# Refining a nanobody against the KCTD19 BTB domain

The target is the BTB domain of human KCTD19, or BTB/POZ domain-containing protein KCTD19. Its binding site spans a helical patch, a neighbouring strand and the loops around them.

Target sequence: IKVYVGSHWYATTLQTLLKYPELLSNPQRVYWITYGQTLLIHGDGQMFRHILNFLRLGKLFLPSEFKEWPLFCQEVEEYHIPSLSEAL

Starting nanobody: EVQLLESGGGEVQPGGSLRLSCAASGFTDSINLESWYRQAPGKQREWVSTIDDDGNTDYAESVKGRFTISRDNAKNTLYLQMSSLRAEDTAVYYCAKLGLVRISPNLGYLELYWGQGTLVTVKP

The two are predicted to dock like this:
Amino acid sequence: IKVYVGSHWYATTLQTLLKYPELLSNPQRVYWITYGQTLLIHGDGQMFRHILNFLRLGKLFLPSEFKEWPLFCQEVEEYHIPSLSEAL
Amino acid sequence: EVQLLESGGGEVQPGGSLRLSCAASGFTDSINLESWYRQAPGKQREWVSTIDDDGNTDYAESVKGRFTISRDNAKNTLYLQMSSLRAEDTAVYYCAKLGLVRISPNLGYLELYWGQGTLVTVKP
């Protein structure tokens, strides 16, 4: 499926997202578009790439000089994924 | 009304086996992705296994080789066969099924429907 977040496109599977199902339990932020099998998410598209990697790997891997930490933490809190919040 | 009913939980000795069942009813529009999760006391709920629309299966590393997910579409029933059970497998097990809630023909949201849970206790 495709995931569209803040003008960014990502490719993933529903199986990957279901490992952390709290992402889909956010109806104010997450929508489904049947044509094109697209998950539409309201959020920061650049920050989402790190979140998607967490969903794939179960771990956060951030660049060693990650300077957007406050913005990332703010985005993480909006997704309400307990395992992700603990990995900070 | 959408319902998921788990059964098959109980007490077993270490190394024992159990088969959990999850009967689904009331689904009219779904993605046909079904999963098992579990929650041990004092811990966060964790993903155990998923079976997709094509029958592809995936498992958490902690249960690979010991648990098997399967589905009987004729009975609308999801199964989890648990073998070689350990004390750390003690938890309430939940089944979940992914549904689609439509706002319009092309727009909606995905909703994960949950059962009430069935307790599995592995006694020392």

Numbering runs sequentially along each chain and follows no antibody scheme. The target's helical patch includes Leu14, Gln15, Leu18, Lys19, Pro21 and Leu24, and its strand runs from Val30 to Ile33 before turning into a loop at Thr34 and Tyr35. The nanobody meets the helices with its framework and all three CDRs, while part of CDR3 lies along the strand.

All structures here are computed, and every statement about binding is a prediction drawn from a modelled interface, with nothing measured. Each trial makes replacements in the working design, the best nanobody so far, and is compared with it.

1. N106F/G108V/L110Y changes three CDR3 residues. Asn106 and Gly108 form backbone hydrogen bonds with target Thr34 and Trp32 respectively, Asn106 also engages target Tyr35, and Leu110 rests on target Trp32 and Leu39. The set is expected to reduce affinity and is dropped. Both backbone pairings disappear, although Phe106 keeps a hydrogen bond to Thr34. Tyr110 finds no steady partner, and binder Leu100 leaves Trp32. The loop seems to slip off the strand, but no single replacement can be blamed.

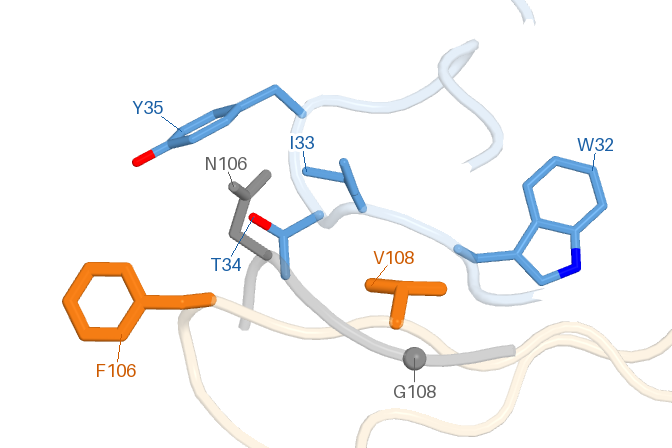
N106F/G108V beside target Trp32, Ile33, Thr34 and Tyr35, with old side chains gray, new ones orange and target residues blue. In every panel, a dashed line is a polar contact in that particular model; the text counts only contacts that most of the models share.

2. L33I/Y109P replaces Leu33 in CDR1, which lies against target Leu14 and Leu18, and Tyr109 in CDR3, which grazes target Val30 to Trp32. The pair is predicted to destabilize the complex and is not kept. Ile33 retains only Leu14, Pro109 meets target Pro27 and Tyr31, and binder Asn106 loses its hydrogen bond to target Tyr35. Proline may constrain the backbone awkwardly next to the strand pairing.

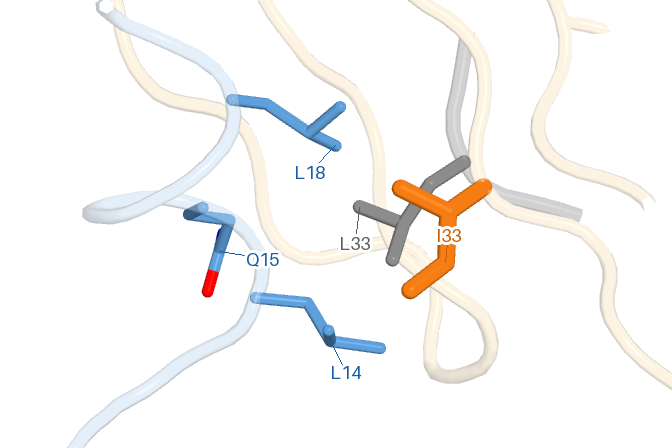
L33I beside target Leu14, Gln15 and Leu18.

3. L33D/Y109R puts charges in place of the same leucine on the helical patch and the same lightly engaged tyrosine. Expected affinity is about the same, so the working design stands. Asp33 touches target Leu14 but not Leu18, while Arg109 leans on target Pro27 and hydrogen-bonds to the target backbone at Asn26, Pro27 and Val30. Arginine suits exposed carbonyls, and that gain may offset the cost of a carboxylate beside leucines.

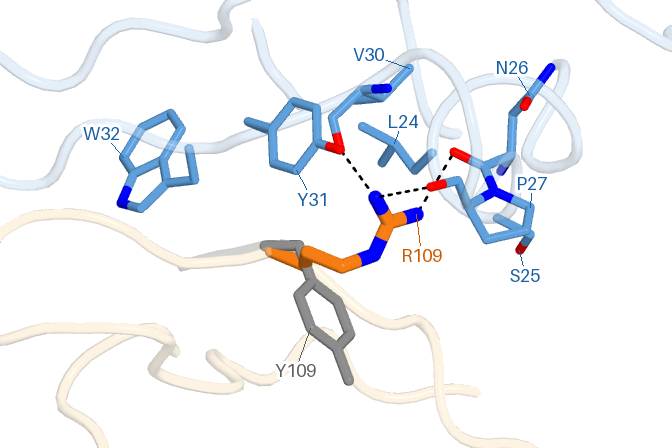
Y109R with the target segment from Leu24 to Pro27, plus Val30, Tyr31 and Trp32.

4. L33Y/R102L/E111K enlarges the residue over target Leu14 and Leu18 and alters two CDR3 positions: Arg102, which skims target Thr34, and Glu111, which has no steady contact. Predicted stability is essentially unchanged, and the set is left behind. Tyr33 covers both leucines and reaches target Gln15, while Leu102 and Lys111 stay peripheral. There appears to be room for a ring at position 33, without clear benefit here.

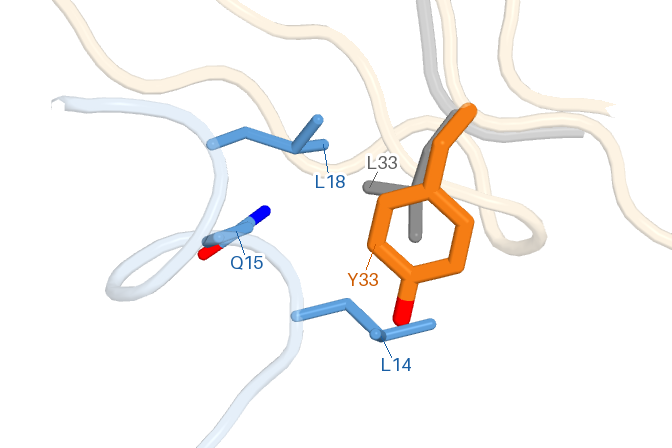
L33Y against target Leu14, Gln15 and Leu18.

5. N56H/G108L replaces Asn56 in CDR2, at the fringe of target Gln15, and the glycine paired with the backbone of target Trp32. Affinity is expected to fall, and neither is retained. The model cannot place this nanobody reliably, so there are no new contacts to interpret. Given trial 1, the loss of glycine is a reasonable suspect.

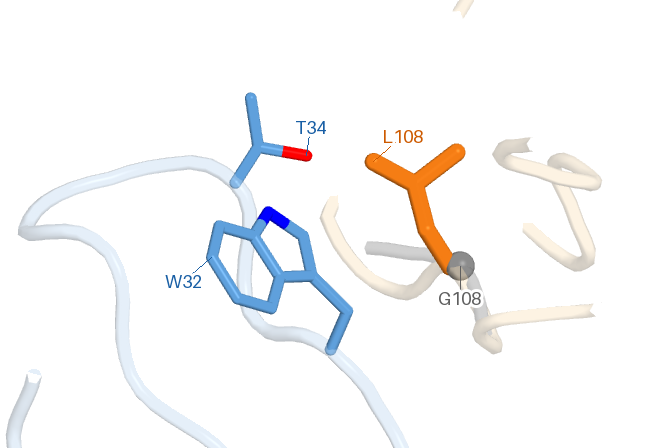
G108L shown with target Trp32 and Thr34.

6. L33I/R102L/N106D alters the contact with target Leu14 and Leu18, the arginine near target Thr34, and the asparagine bonded to target Thr34 and Tyr35. The complex is predicted to be about as stable as before, leaving the working design in place. Asp106 gives up Tyr35 but preserves the backbone pairing with Thr34 and adds another hydrogen bond there. Leu102 remains marginal, and Ile33 again loses Leu18. That isoleucine is tolerated here points toward proline as the problem in trial 2.

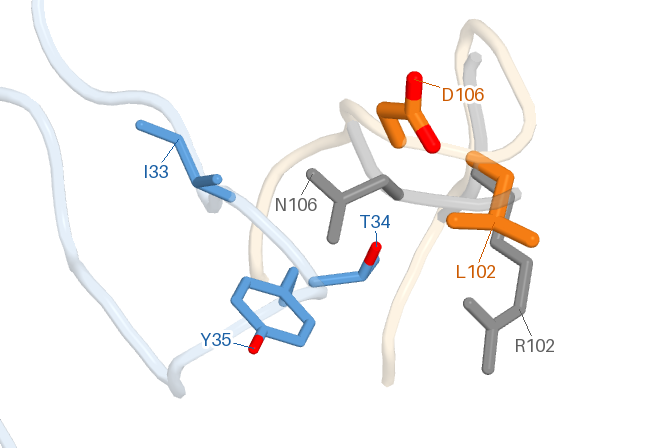
N106D/R102L near target Ile33, Thr34 and Tyr35.

7. N56S/G108L returns to the asparagine near target Gln15 and the glycine opposite target Trp32. It is predicted to destabilize the complex and is discarded. Ser56 hardly engages Gln15. Leu108 keeps its backbone bond and adds side-chain contact with target Trp32 and Thr34, but binder Asn106 loses its hydrogen bonds to target Thr34 and Tyr35. A bulky residue at 108 probably pries the adjoining stretch of loop away.

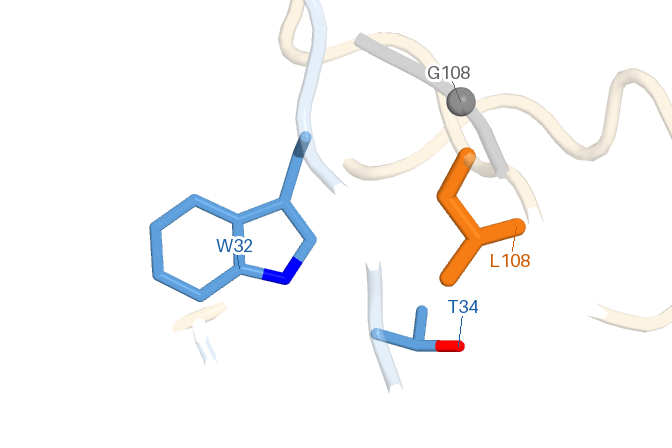
G108L next to target Trp32 and Thr34.

8. L33Y/L110F exchanges two leucines for aromatics, one over target Leu14 and Leu18, the other on target Trp32 and Leu39. The pair is expected to enhance affinity and enters the working design. Phe110 keeps both partners and extends to target Leu14 and Leu24, Tyr33 adds target Gln15, and binder Arg102 now hydrogen-bonds to target Thr34. Since L33Y brought no evident gain in trial 4, the likelier contributor is the phenyl ring, which spans the hydrophobic surface between helices and strand.

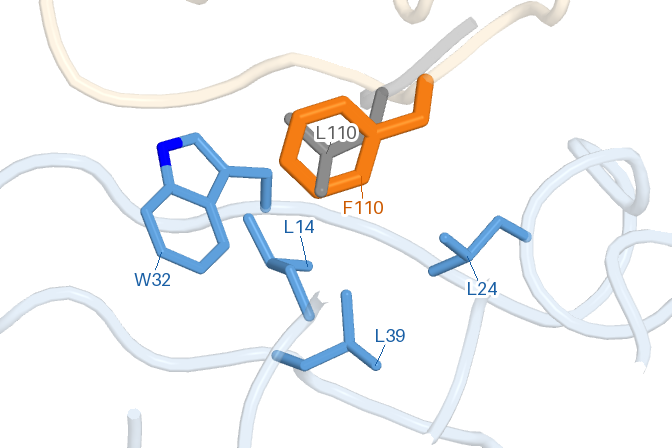
L110F among target Leu14, Leu24, Trp32 and Leu39.

9. N106F/F110V replaces the asparagine bonded to target Thr34 and Tyr35 and the ring in that hydrophobic cluster. A large loss of affinity is expected, and the pair is rejected. Val110 reaches only target Trp32. Phe106 maintains the backbone pairing and touches Tyr35, but lacks asparagine's other hydrogen bonds. An underfilled cluster and lost polar contacts may both contribute.

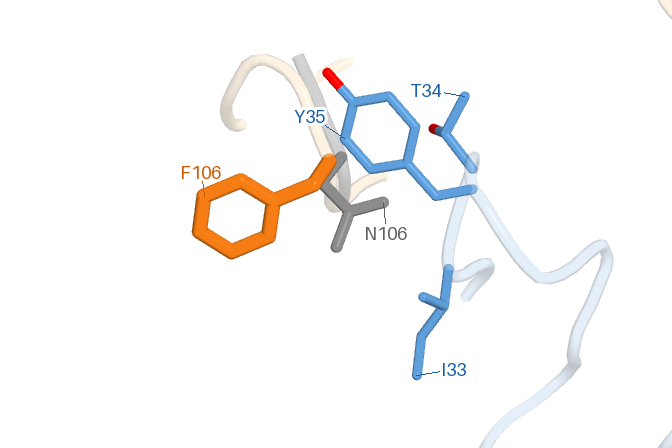
N106F beside target Ile33, Thr34 and Tyr35.

10. D52E/L100T/Y109V changes Asp52 in CDR2, hydrogen-bonded to target Gln15, along with Leu100 and Tyr109 in CDR3, which now sit on target Trp32 and Pro27 respectively. The prediction is a less stable complex, so none is kept. Glu52 still holds Gln15 and Val109 adds target Tyr31, but Thr100 nearly loses Trp32, and binder Arg102 and Asn106 each give up a bond to target Thr34. A short, polar threonine is plausibly a poor cover for the indole.

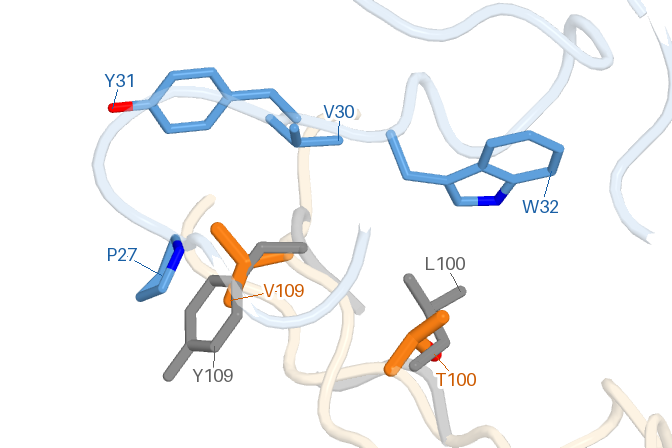
Y109V/L100T with target Pro27, Val30, Tyr31 and Trp32.

11. L100M/N106V/Y109V again alters the residues on target Trp32 and Pro27, together with the asparagine at target Thr34 and Tyr35. This is expected to reduce affinity and is set aside. Met100 touches Trp32 and Thr34, and Val109 gains target Tyr31. Val106 preserves the backbone pairing but has no side-chain hydrogen bonds to offer. The added nonpolar contact apparently fails to compensate, though Val109, shared with trial 10, could itself be unfavourable.

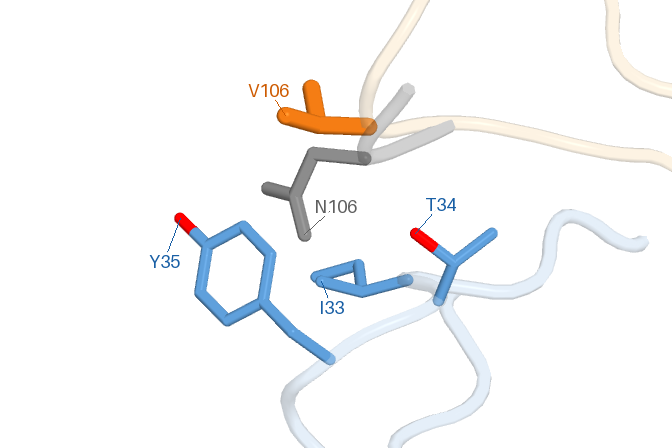
N106V near target Ile33, Thr34 and Tyr35.

12. Y33M/P105L/L112S replaces the tyrosine over target Leu14, Gln15 and Leu18, a CDR3 proline brushing target Thr34, and a CDR3 leucine against target Leu18 and Pro21. Little change in affinity is predicted, and the working design stays. Met33 covers both leucines, the Leu105 backbone bonds to Thr34, and Ser112 bonds to target Ser25. These polar gains may balance the loss of Leu112's packing and of contacts from framework Gln44 to target Pro82, Ser83 and Glu86.

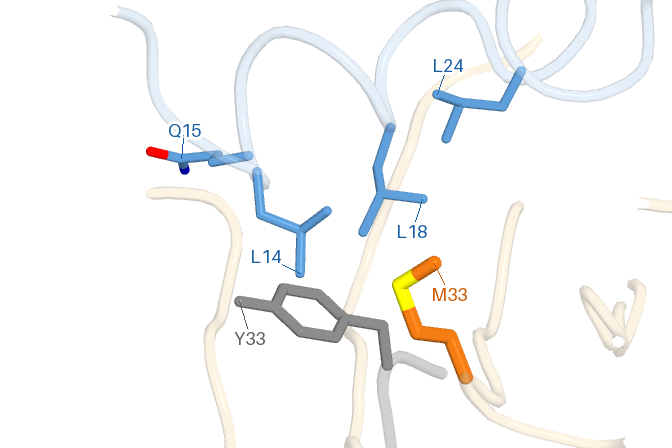
Y33M with target Leu14, Gln15, Leu18 and Leu24.

13. R102L/F110L removes the arginine bonded to target Thr34 and returns the ring in the hydrophobic cluster to leucine. The combination is predicted to destabilize the complex and is dropped. Leu102 cannot make the hydrogen bond, and Leu110 holds target Trp32 while losing Leu14, Leu24 and Leu39. R102L appeared in two neutral trials, albeit before that bond formed, so the missing ring is the stronger suspect.

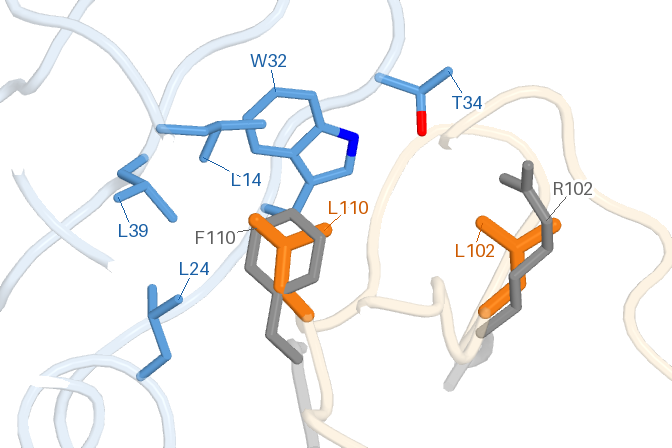
F110L/R102L among target Leu14, Leu24, Trp32, Thr34 and Leu39.

14. L98F/R102H/F110W changes CDR3 Leu98, now against target Leu24, as well as the arginine at target Thr34 and the cluster's phenylalanine. Expected affinity holds roughly level, and nothing is carried forward. Phe98 spreads across target Leu18, Pro21 and Leu24. Trp110 keeps only target Leu24 and Trp32, His102 disengages, and binder Tyr33 loses target Gln15 and Leu18. The larger rings seem to redistribute the packing without improving it.

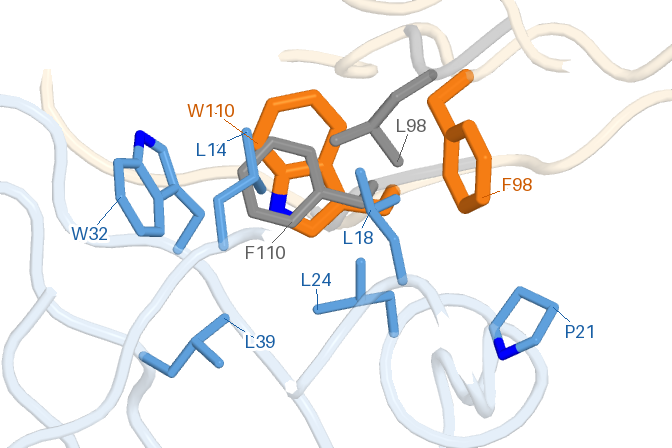
F110W/L98F with target Leu14, Leu18, Pro21, Leu24, Trp32 and Leu39.

15. N106D/F110L alters the asparagine at target Thr34 and Tyr35 and the ring between target Leu24 and Trp32. Reduced affinity is expected, so the working design is unchanged. Asp106 keeps the backbone pairing and Tyr35 contact but loses the other hydrogen bonds, binder Arg102 releases Thr34, and Leu110 again reaches only Trp32. As N106D was tolerated in trial 6, this strengthens the case for an aromatic at 110.

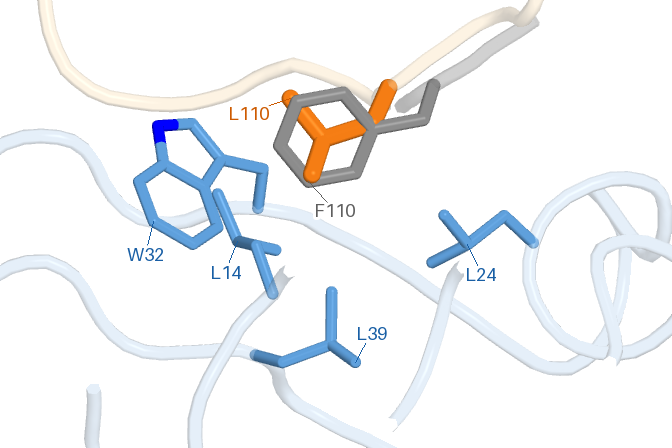
F110L among target Leu14, Leu24, Trp32 and Leu39.

16. E34M/D58N/E111K replaces three acidic residues. Glu34 in CDR1 and Glu111 lack steady target contacts, while Asp58 in CDR2 forms a salt bridge with target Lys19. The set is predicted to stabilize the complex and joins the working design. Asn58 loses the bridge and only skims target Gln15, and Met34 and Lys111 stay off the target. Elsewhere, binder Thr50 gains Gln15 and binder Leu98 gains target Leu18. These contacts do not clearly explain the result; lower negative charge or altered internal packing might.

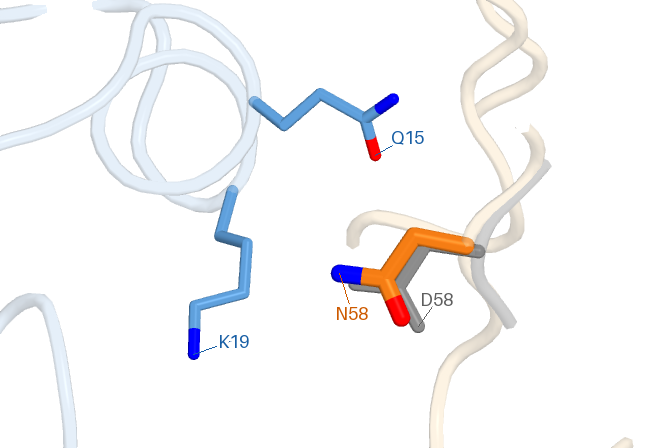
D58N beside target Gln15 and Lys19.

17. D53P/G99D/S104N changes Asp53 in CDR2 and Gly99 and Ser104 in CDR3, none in steady contact with the target. The replacements are expected to enhance affinity and are kept. The new residues also stay clear of the target, but the interface shifts: binder Ile31, Trp47 and Thr50 gain target Thr34, Gln15 and Leu18 respectively, while binder Tyr33 leaves Leu18 and framework Gln44 loses contacts at target Pro82 and Ser83. An indirect effect on loop shape is plausible, though it cannot be assigned to one replacement.

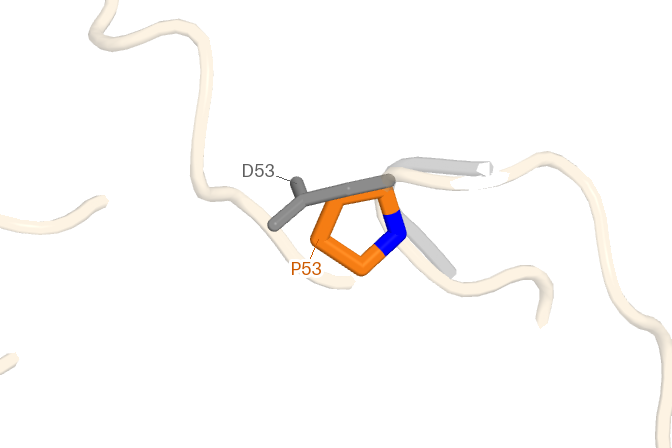
D53P, with the old binder laid onto the new pose and no target residue close enough to draw.

The best design overall comes from trial 17. It carries L33Y/E34M/D53P/D58N/G99D/S104N/L110F/E111K, has a confidently modelled interface, and is predicted to form a far more stable complex than the starting nanobody.

Final nanobody: EVQLLESGGGEVQPGGSLRLSCAASGFTDSINYMSWYRQAPGKQREWVSTIDPDGNTNYAESVKGRFTISRDNAKNTLYLQMSSLRAEDTAVYYCAKLDLVRINPNLGYFKLYWGQGTLVTVKP

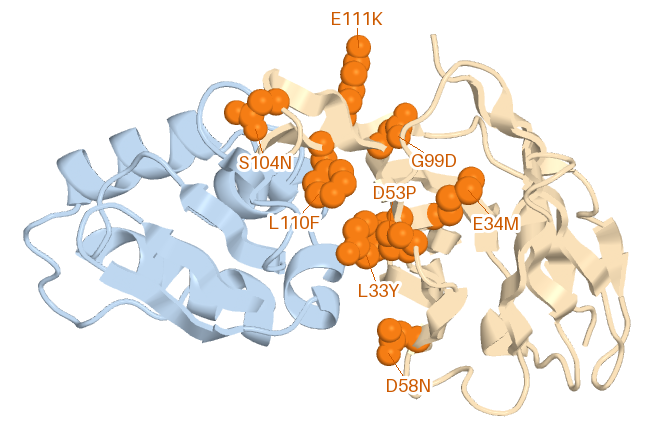
The whole final complex, with the target pale blue, the binder pale orange and side chains that differ from the start as orange spheres.

Along this target's strand, the predictions favour a CDR3 that pairs backbone to backbone, with binder Gly108 opposite target Trp32 and binder Asn106 opposite target Thr34. Position 108 is best left as glycine, and 106 suits a small polar side chain. They also favour an aromatic at 110, with phenylalanine sufficient to bridge target Leu24 and Trp32, supported by binder Leu98 and Leu100.

On the helical side of the final model, binder Tyr37, Leu112 and Trp114 surround target Pro21, binder Tyr33, Trp47 and Thr50 cover target Leu14, Gln15 and Leu18, and binder Arg45 forms a salt bridge with target Glu22. The framework contacts were never varied, position 33 appears permissive, and a salt bridge to target Lys19 seems dispensable. Loop positions outside the contact surface are also worth varying.

The predictions argue against bulk at 108, a smaller aliphatic residue at 110, a hydrophobic residue at 106, and proline or valine at 109, bearing in mind that each was tried only alongside other replacements.